The target was the outer membrane insertion C-terminal signal protein from Sulfurimonas autotrophica.

Target sequence: MAANNGVYVGFDVGSNRISMDSGNTHIATDNSGMQTVKIGYNINYNNRIAIFYQHINLSDGNGYSYGVNYDYLFSLMKQTKLFVGASFGHSNLAYNDTVQDMKGLIYGGEFGLLYDLNKYFSLEVGYRAYKSNVDSSDTNIKVNNIQNWYAGLNYQF

Starting minibinder: MTPRIQFQFYILDILADALADAEEYAEESGDEDAEEYLEIMSDIHGELLEKLFKEIEEEEEEN

Backbone model:
């Protein structure tokens, strides 16, 4: 069955890893849970785009990331595709002990597997890696990268 | 009402709850750019919901 074009929504959950530096020195890693909601469009069998919002459960605070995403899809088997893609967006990390949120641009890529349960539902597992300009105006602390692993469900309209 | 339409209501309801939570966090942060971005997502959600109501109306007119 050929892939249908159209709007989809997606929901995923997973583990998020935030690496922080001071100057040239790695100083901390924050491992946290995260949840993502996506509204996307399957352009054809090989191409999809999406906008996303990701909530990040910081060790002591809350953060979020939002932006746009493009994936290219390779069919491995009848119901299984490999996807690779790129994302661009913005992140805001609000630690409870700080006066100012850490903010900045994020960009990077992703890859994973997509499994079509039927013509409406698909399962997705993946990995995202972002480079970051996220920092705090008050300190010399910068977020170097943000990584996450996730599993999710998509519904095609 | 068909099972397909019932599932679509359920999916859109889950999306609405997720967007409502996201809007609260963006508001708490005072992040106007995030609030504008979420308005776009909410507008698209509304369009999907309107399309669904239109489908229900058309089915009722034919029955």
């Amino acid at each position: 069955m050929a892939a249908n074009n159209g709007v989809y929504v997606g929901f995923d959950v997973g583990s998020n890893r935030i690496s922080m530096d001071s100057g040239n020195t790695h100083i901390a890693t924050d491992n946290s849970g995260m949840q993502t909601v996506k509204i996307g469009y399957n352009i054809n069998y090989n191409n999809r785009i999406a906008i996303f919002y990701q909530h990040i459960n910081l060790s002591d605070g809350n953060g979020y990331s939002y932006g746009v995403n493009y994936d290219y899809l390779f069919s491995l088997m009848k119901q299984t595709k490999l996807f690779v893609g790129a994302s661009f967006g913005h992140s805001n990390l609000a630690y409870n002990d700080t006066v100012q949120d850490m903010k900045g641009l994020i960009y990077g890529g992703e890859f994973g597997l997509l499994y079509d349960l039927n013509k409406y539902f698909s399962l997705e597992v993946g990995y995202r890696a972002y480079k970051s300009n996220v920092d705090s105006s008050d300190t010399n602390i910068k977020v170097n990268n943000i990584q996450n692993w996730y599993a999710g469900l998509n519904y095609q309209f | 009402m068909t099972p397909r339409i019932q599932f679509q209501f359920y999916i859109l309801d889950i999306l609405a709850d997720a967007l409502a939570d996201a809007e609260e966090y963006a508001e708490e942060s005072g992040d106007e750019d995030a609030e504008e971005y979420l308005e776009i997502m909410s507008d698209i959600h509304g369009e999907l919901l309107e399309k669904l109501f239109k489908e229900i109306e058309e089915e009722e007119e034919e029955n």

All structures and changes in binding described here were predicted by computation, not measured in the laboratory.

## Mutant 1: L38E

L38E, in the binder's second helix, came out far behind the starting design in the prediction. The leucine had rested against target Y53, whereas the mutant could not be placed reliably on the target. An aromatic ring probably offered a carboxylate little in return for the water it would have to shed.

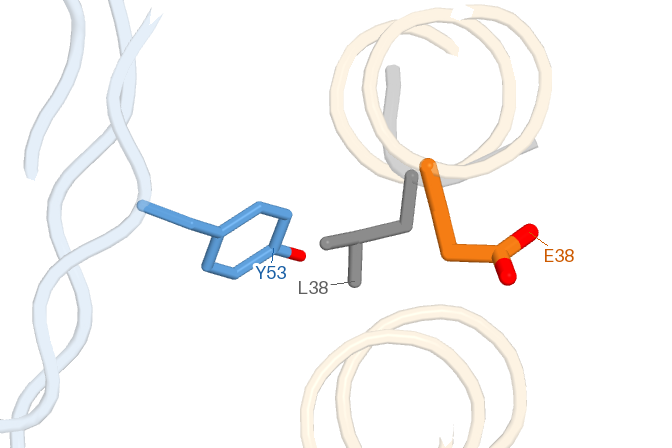
Binder replacement L38E beside target Y53, with the old side chain in gray, the new one in orange and the target in blue. In every panel, a dashed line is a polar contact in that particular model; a bond that most other predictions lack is treated as absent in the text.

## Mutant 2: D33G

With D33G, also in the second helix, the design was expected to be a weaker binder. The aspartate had only grazed target Y66, yet the mutant's position became uncertain. So marginal a contact explained little, although glycine's flexibility may have loosened the helix.

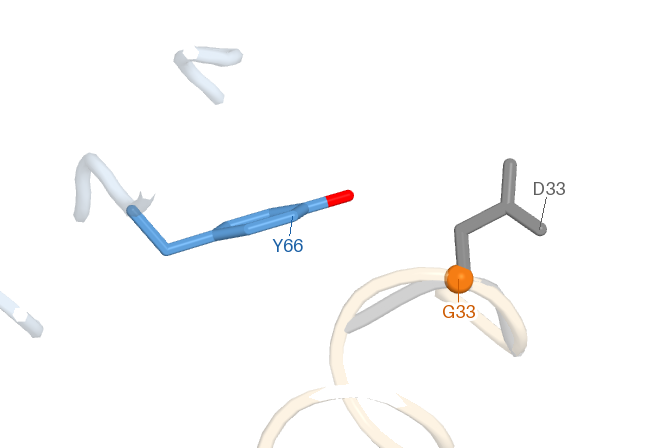
Binder replacement D33G, shown with target Y66.

## Mutant 3: D31W

D31W, in the loop between the binder's helices, fell far behind in the prediction. The aspartate had lain against target Y64 and formed a hydrogen bond with it. No dependable complex emerged with tryptophan, whose bulky ring presumably could not reproduce that compact polar contact.

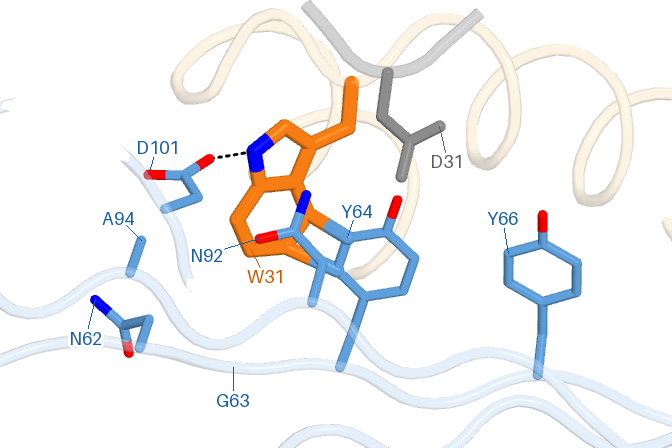
Binder replacement D31W among target residues including N62, Y64, Y66 and N92.

## Mutant 4: Y25M

The first-helix replacement Y25M was expected to give a much weaker binder. Tyrosine had met target H55 and N62, and the methionine mutant had no trustworthy placement. A flexible, nonpolar side chain may have been a poor partner for these polar residues.

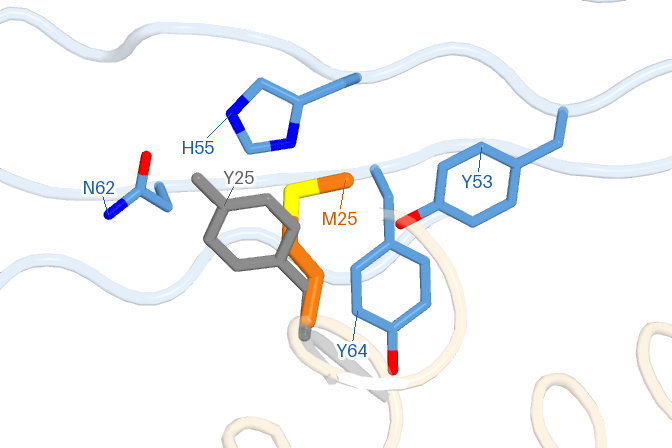
Binder replacement Y25M laid onto the earlier design's pose, with target Y53, H55, N62 and Y64.

## Mutant 5: L38V

L38V came out behind the starting design in the prediction, and its binding geometry was uncertain. Valine kept the hydrocarbon character that leucine had presented to target Y53, which may be why it cost less than glutamate. It is shorter than leucine and less favorable in a helix, however, and either property could have hurt.

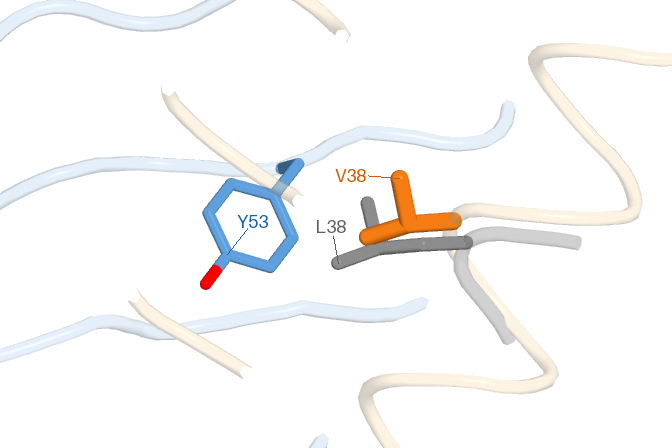
Binder replacement L38V next to target Y53.

## Mutant 6: Y25F

A weaker binder was expected from Y25F. Phenylalanine preserved the ring of the side chain that had touched target H55 and N62, removing only the hydroxyl, but the complex was no longer well defined. Together with the larger loss for methionine, this suggested that the polar tip mattered and that the ring partly compensated for its absence.

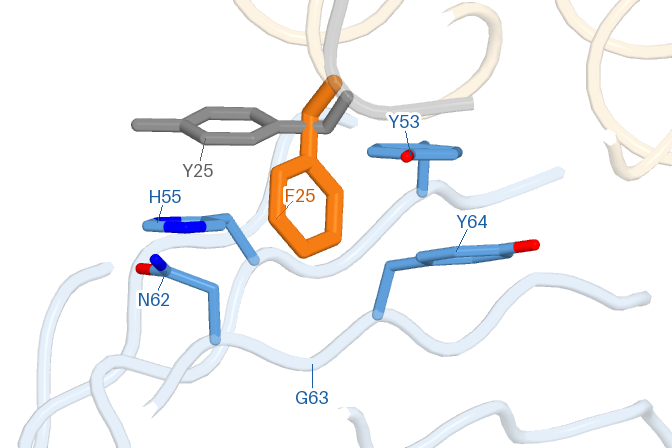
Binder replacement Y25F with target Y53, H55, N62, G63 and Y64.

## Mutant 7: L15K

L15K, in the first helix, put the design far behind in the prediction. Leucine had made a hydrophobic contact with I39 on a target strand, and the lysine mutant found no convincing bound arrangement. The likely difficulty was burying a positive charge against a nonpolar surface.

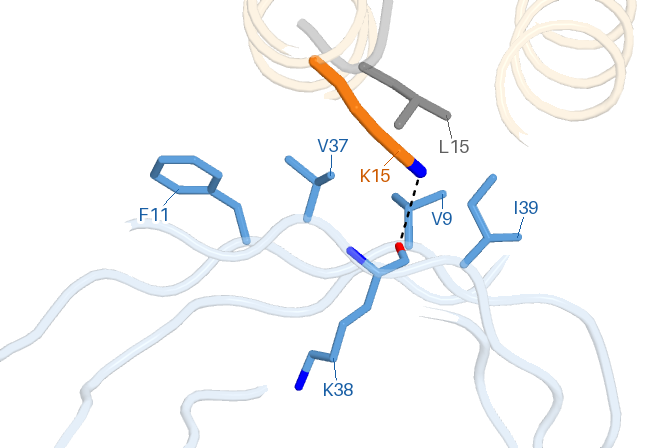
Binder replacement L15K with target V9, F11, V37, K38 and I39.

## Mutant 8: D33W

The D33W mutant was expected to be a weaker binder than the starting design. Despite its size, tryptophan only brushed target Y66, as aspartate had. The contacts did not explain the loss, but they showed that placing one aromatic residue near another did not ensure close packing.

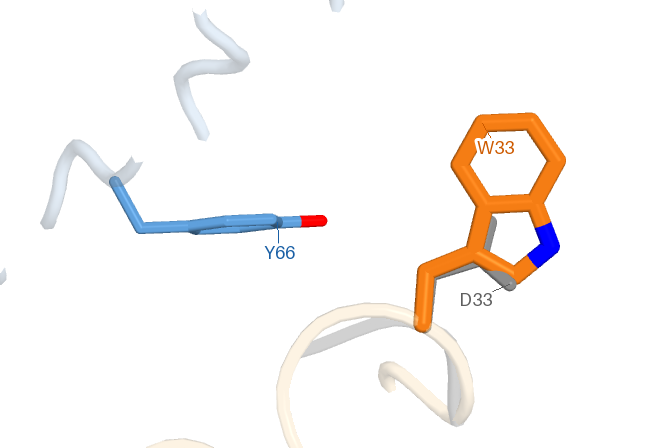
Binder replacement D33W near target Y66.

## Mutant 9: D31Y

In the prediction, the loop replacement D31Y came out behind. It removed the aspartate that had hydrogen-bonded to target Y64, and the mutant's own contacts could not be assigned reliably. Tyrosine cost less than tryptophan, but both results pointed to a preference for a small polar residue here.

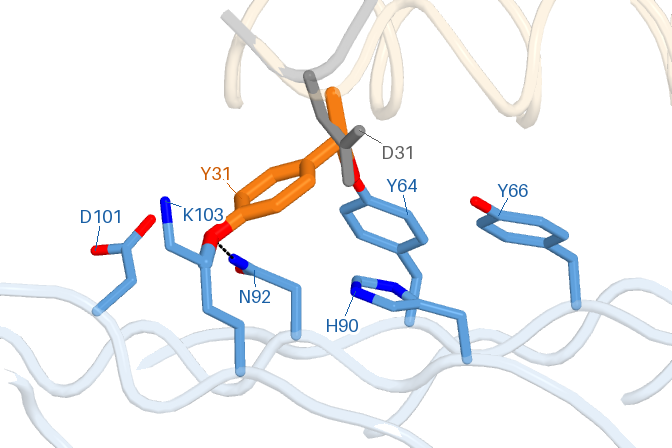
Binder replacement D31Y among target residues including Y64, Y66, N92 and D101.

## Mutant 10: Y25A

Y25A finished far behind in the prediction, leaving the starting design as the running best. The mutant had no clear position on the target. Alanine favors helices, but its methyl group probably lacked both the reach and the polarity to stand in for tyrosine beside target H55 and N62.

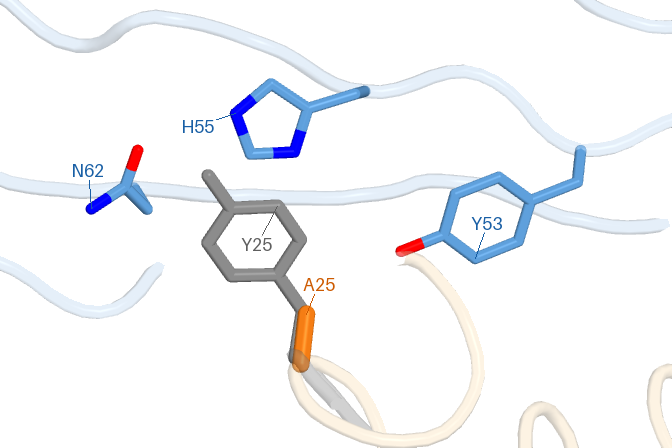
Binder replacement Y25A laid onto the earlier design's pose, with target Y53, H55 and N62.

## Mutant 11: I14Q

I14Q, in the first helix, came out far ahead in the prediction and became the running best. Glutamine lay against target F11 just as isoleucine had, so the local contact did not account for the gain. Its methylene groups may have covered the ring while its amide stayed in water, and glutamine generally suits a helix well.

Contacts also appeared elsewhere. Binder Q8 hydrogen-bonded to target Y155 and the backbone of binder A34 to target Y66, while binder Y25 and M41 reached target Y64 and F52, respectively. Q14 was carried forward.

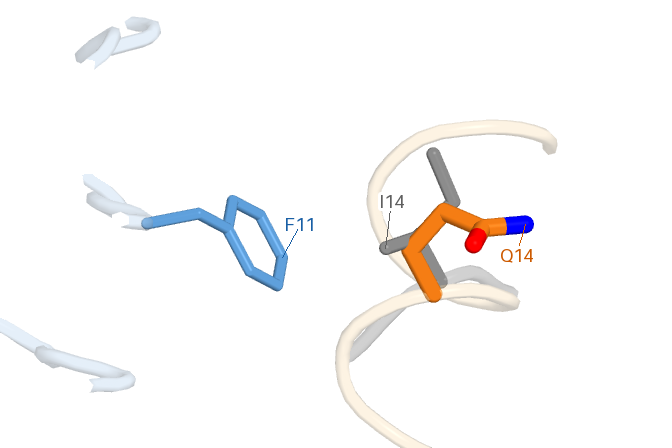
Binder replacement I14Q beside target F11.

## Mutant 12: Q8F

Adding Q8F in the first helix was expected to make a much weaker binder than the running best. Glutamine had touched target Y155 and F157 and hydrogen-bonded to the former, whereas phenylalanine retained only F157. The recently gained contacts of binder Y25, A34 and M41 also disappeared, suggesting that the rigid ring disturbed the seating of both helices.

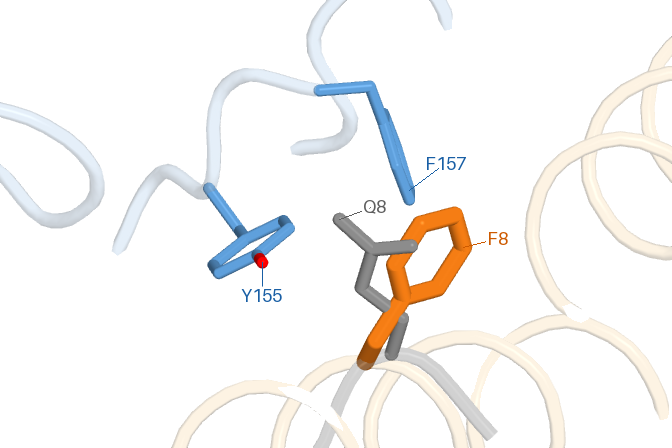
Binder replacement Q8F with target Y155 and F157.

## Mutant 13: L38V with Q14

L38V, now made in the Q14 design, came out far behind the running best in the prediction. Valine still touched target Y53, as leucine had. However, binder Y25 lost target Y64, binder M41 lost target F52, and the backbone hydrogen bond from binder A34 to target Y66 was gone. Leucine's length and shape may therefore have supported the contacts around it.

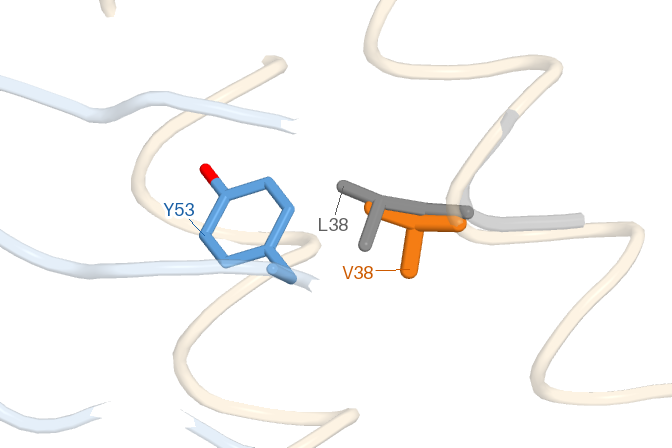
Binder replacement L38V, shown with target Y53.

## Mutant 14: E50D

E50D, in the second helix, came out about level in the prediction and was not kept. Neither residue made a persistent contact with the target. Shortening a side chain outside the interface, while preserving its charge, apparently mattered little.

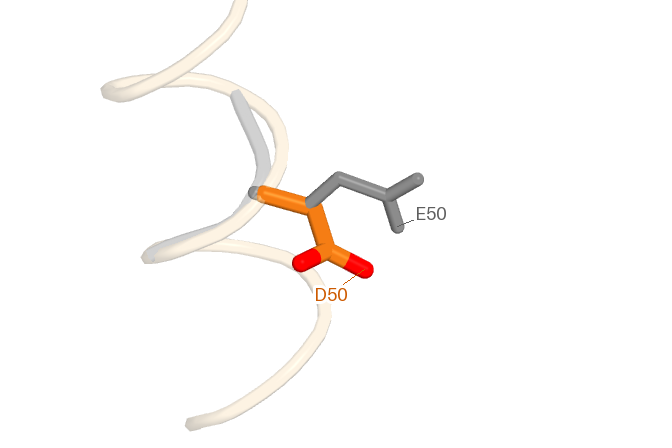
Binder replacement E50D, with no target residue close enough to be drawn.

## Mutant 15: Q8K

Q8K left the expected binding strength about the same, and the running best retained Q8. Lysine lost the hydrogen bond to target Y155 but stayed in contact with both Y155 and F157. Set beside the phenylalanine result, this suggested that laying a flexible side chain against both rings mattered more than the hydrogen bond itself.

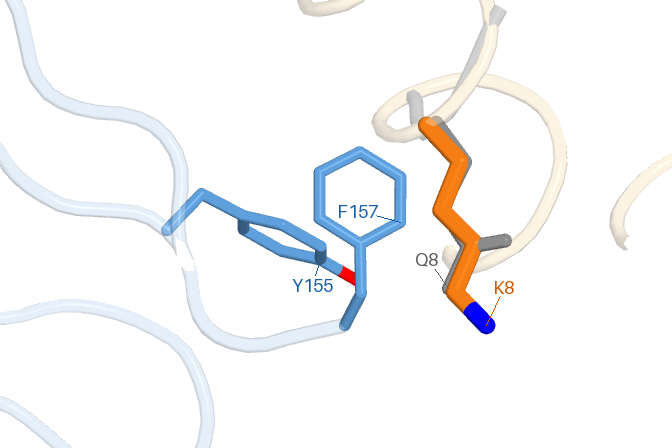
Binder replacement Q8K beside target Y155 and F157.

## Mutant 16: D33N

The prediction put D33N roughly even with the running best, and it was not carried forward. Asparagine skimmed target Y66 much as aspartate had. The negative charge thus seemed dispensable, while the earlier losses with glycine and tryptophan suggested that a modest polar side chain suited the position.

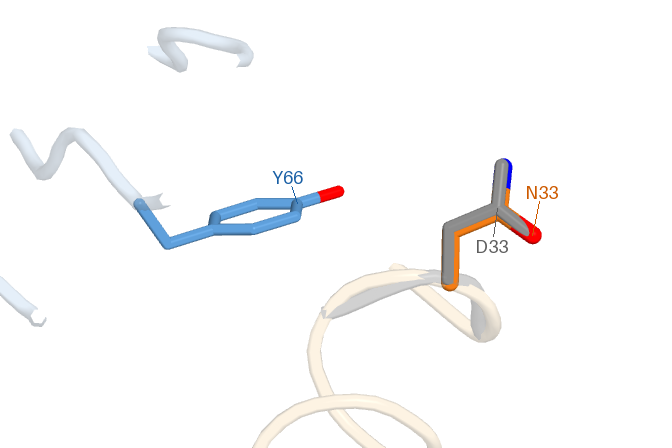
Binder replacement D33N near target Y66.

## Mutant 17: Y25E

Y25E was expected to give a stronger binder, and this mutant became the running best. Tyrosine had rested against target H55, N62 and Y64. Glutamate gave up N62, kept Y64 and formed hydrogen bonds to target Y53 and H55.

A carboxylate can accept hydrogen bonds from both a tyrosine hydroxyl and a histidine ring, which plausibly explained the gain. Methionine, phenylalanine and alanine had all lacked such a polar tip, although they were tried before Q14 was present, so the comparison was imperfect.

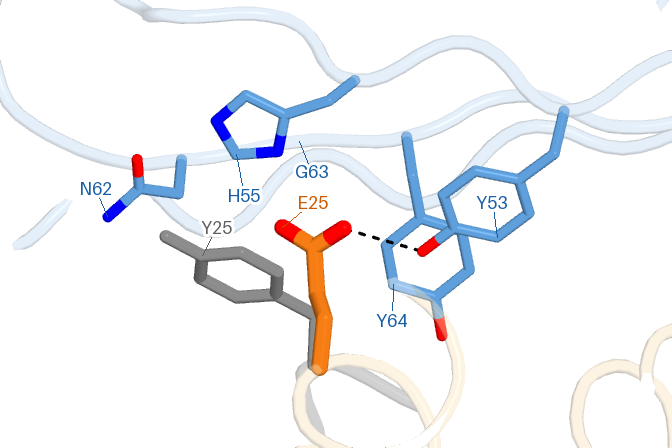
Binder replacement Y25E with target Y53, H55, N62, G63 and Y64.

## The resulting design

The best design overall carried I14Q and Y25E. It came out far ahead of the starting design in the prediction, and its interface was modelled with confidence.

Final sequence: MTPRIQFQFYILDQLADALADAEEEAEESGDEDAEEYLEIMSDIHGELLEKLFKEIEEEEEEN

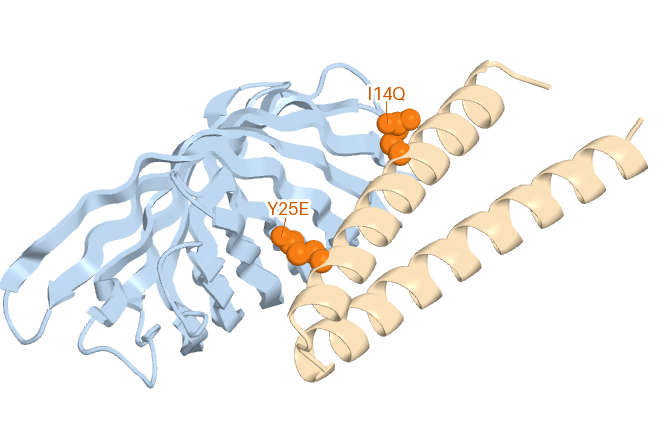
The whole final complex, with the target in pale blue, the binder in pale orange and the side chains introduced by I14Q and Y25E as orange spheres.

The predictions favored two helices presenting a largely hydrophobic face to the target's strands. Binder L15 covered target V9 and I39, and binder L38 met target Y53. Binder I11, L12, A18, A22, A34, M41, I44 and L48 extended this face, while binder Y37 lay against target I51 and Y66 and hydrogen-bonded to the backbone of target F52 and G67. Of these binder positions, only 15 and 38 were varied, and both did best as leucine.

Around that face, the predictions favored polar side chains even against aromatic partners. These were glutamine at binder position 14 beside target F11, glutamine or lysine at 8 across target Y155 and F157, glutamate at 25 bonding to target Y53 and H55, and aspartate at 31 bonding to target Y64. Binder position 33 accepted aspartate or asparagine, and 50 accepted either acidic residue. The choices to avoid, according to the predictions, were a charge in the hydrophobic face (K15 or E38), the shorter valine at 38, nonpolar residues at 25, glycine at 33, and bulky aromatic rings at 8, 31 or 33.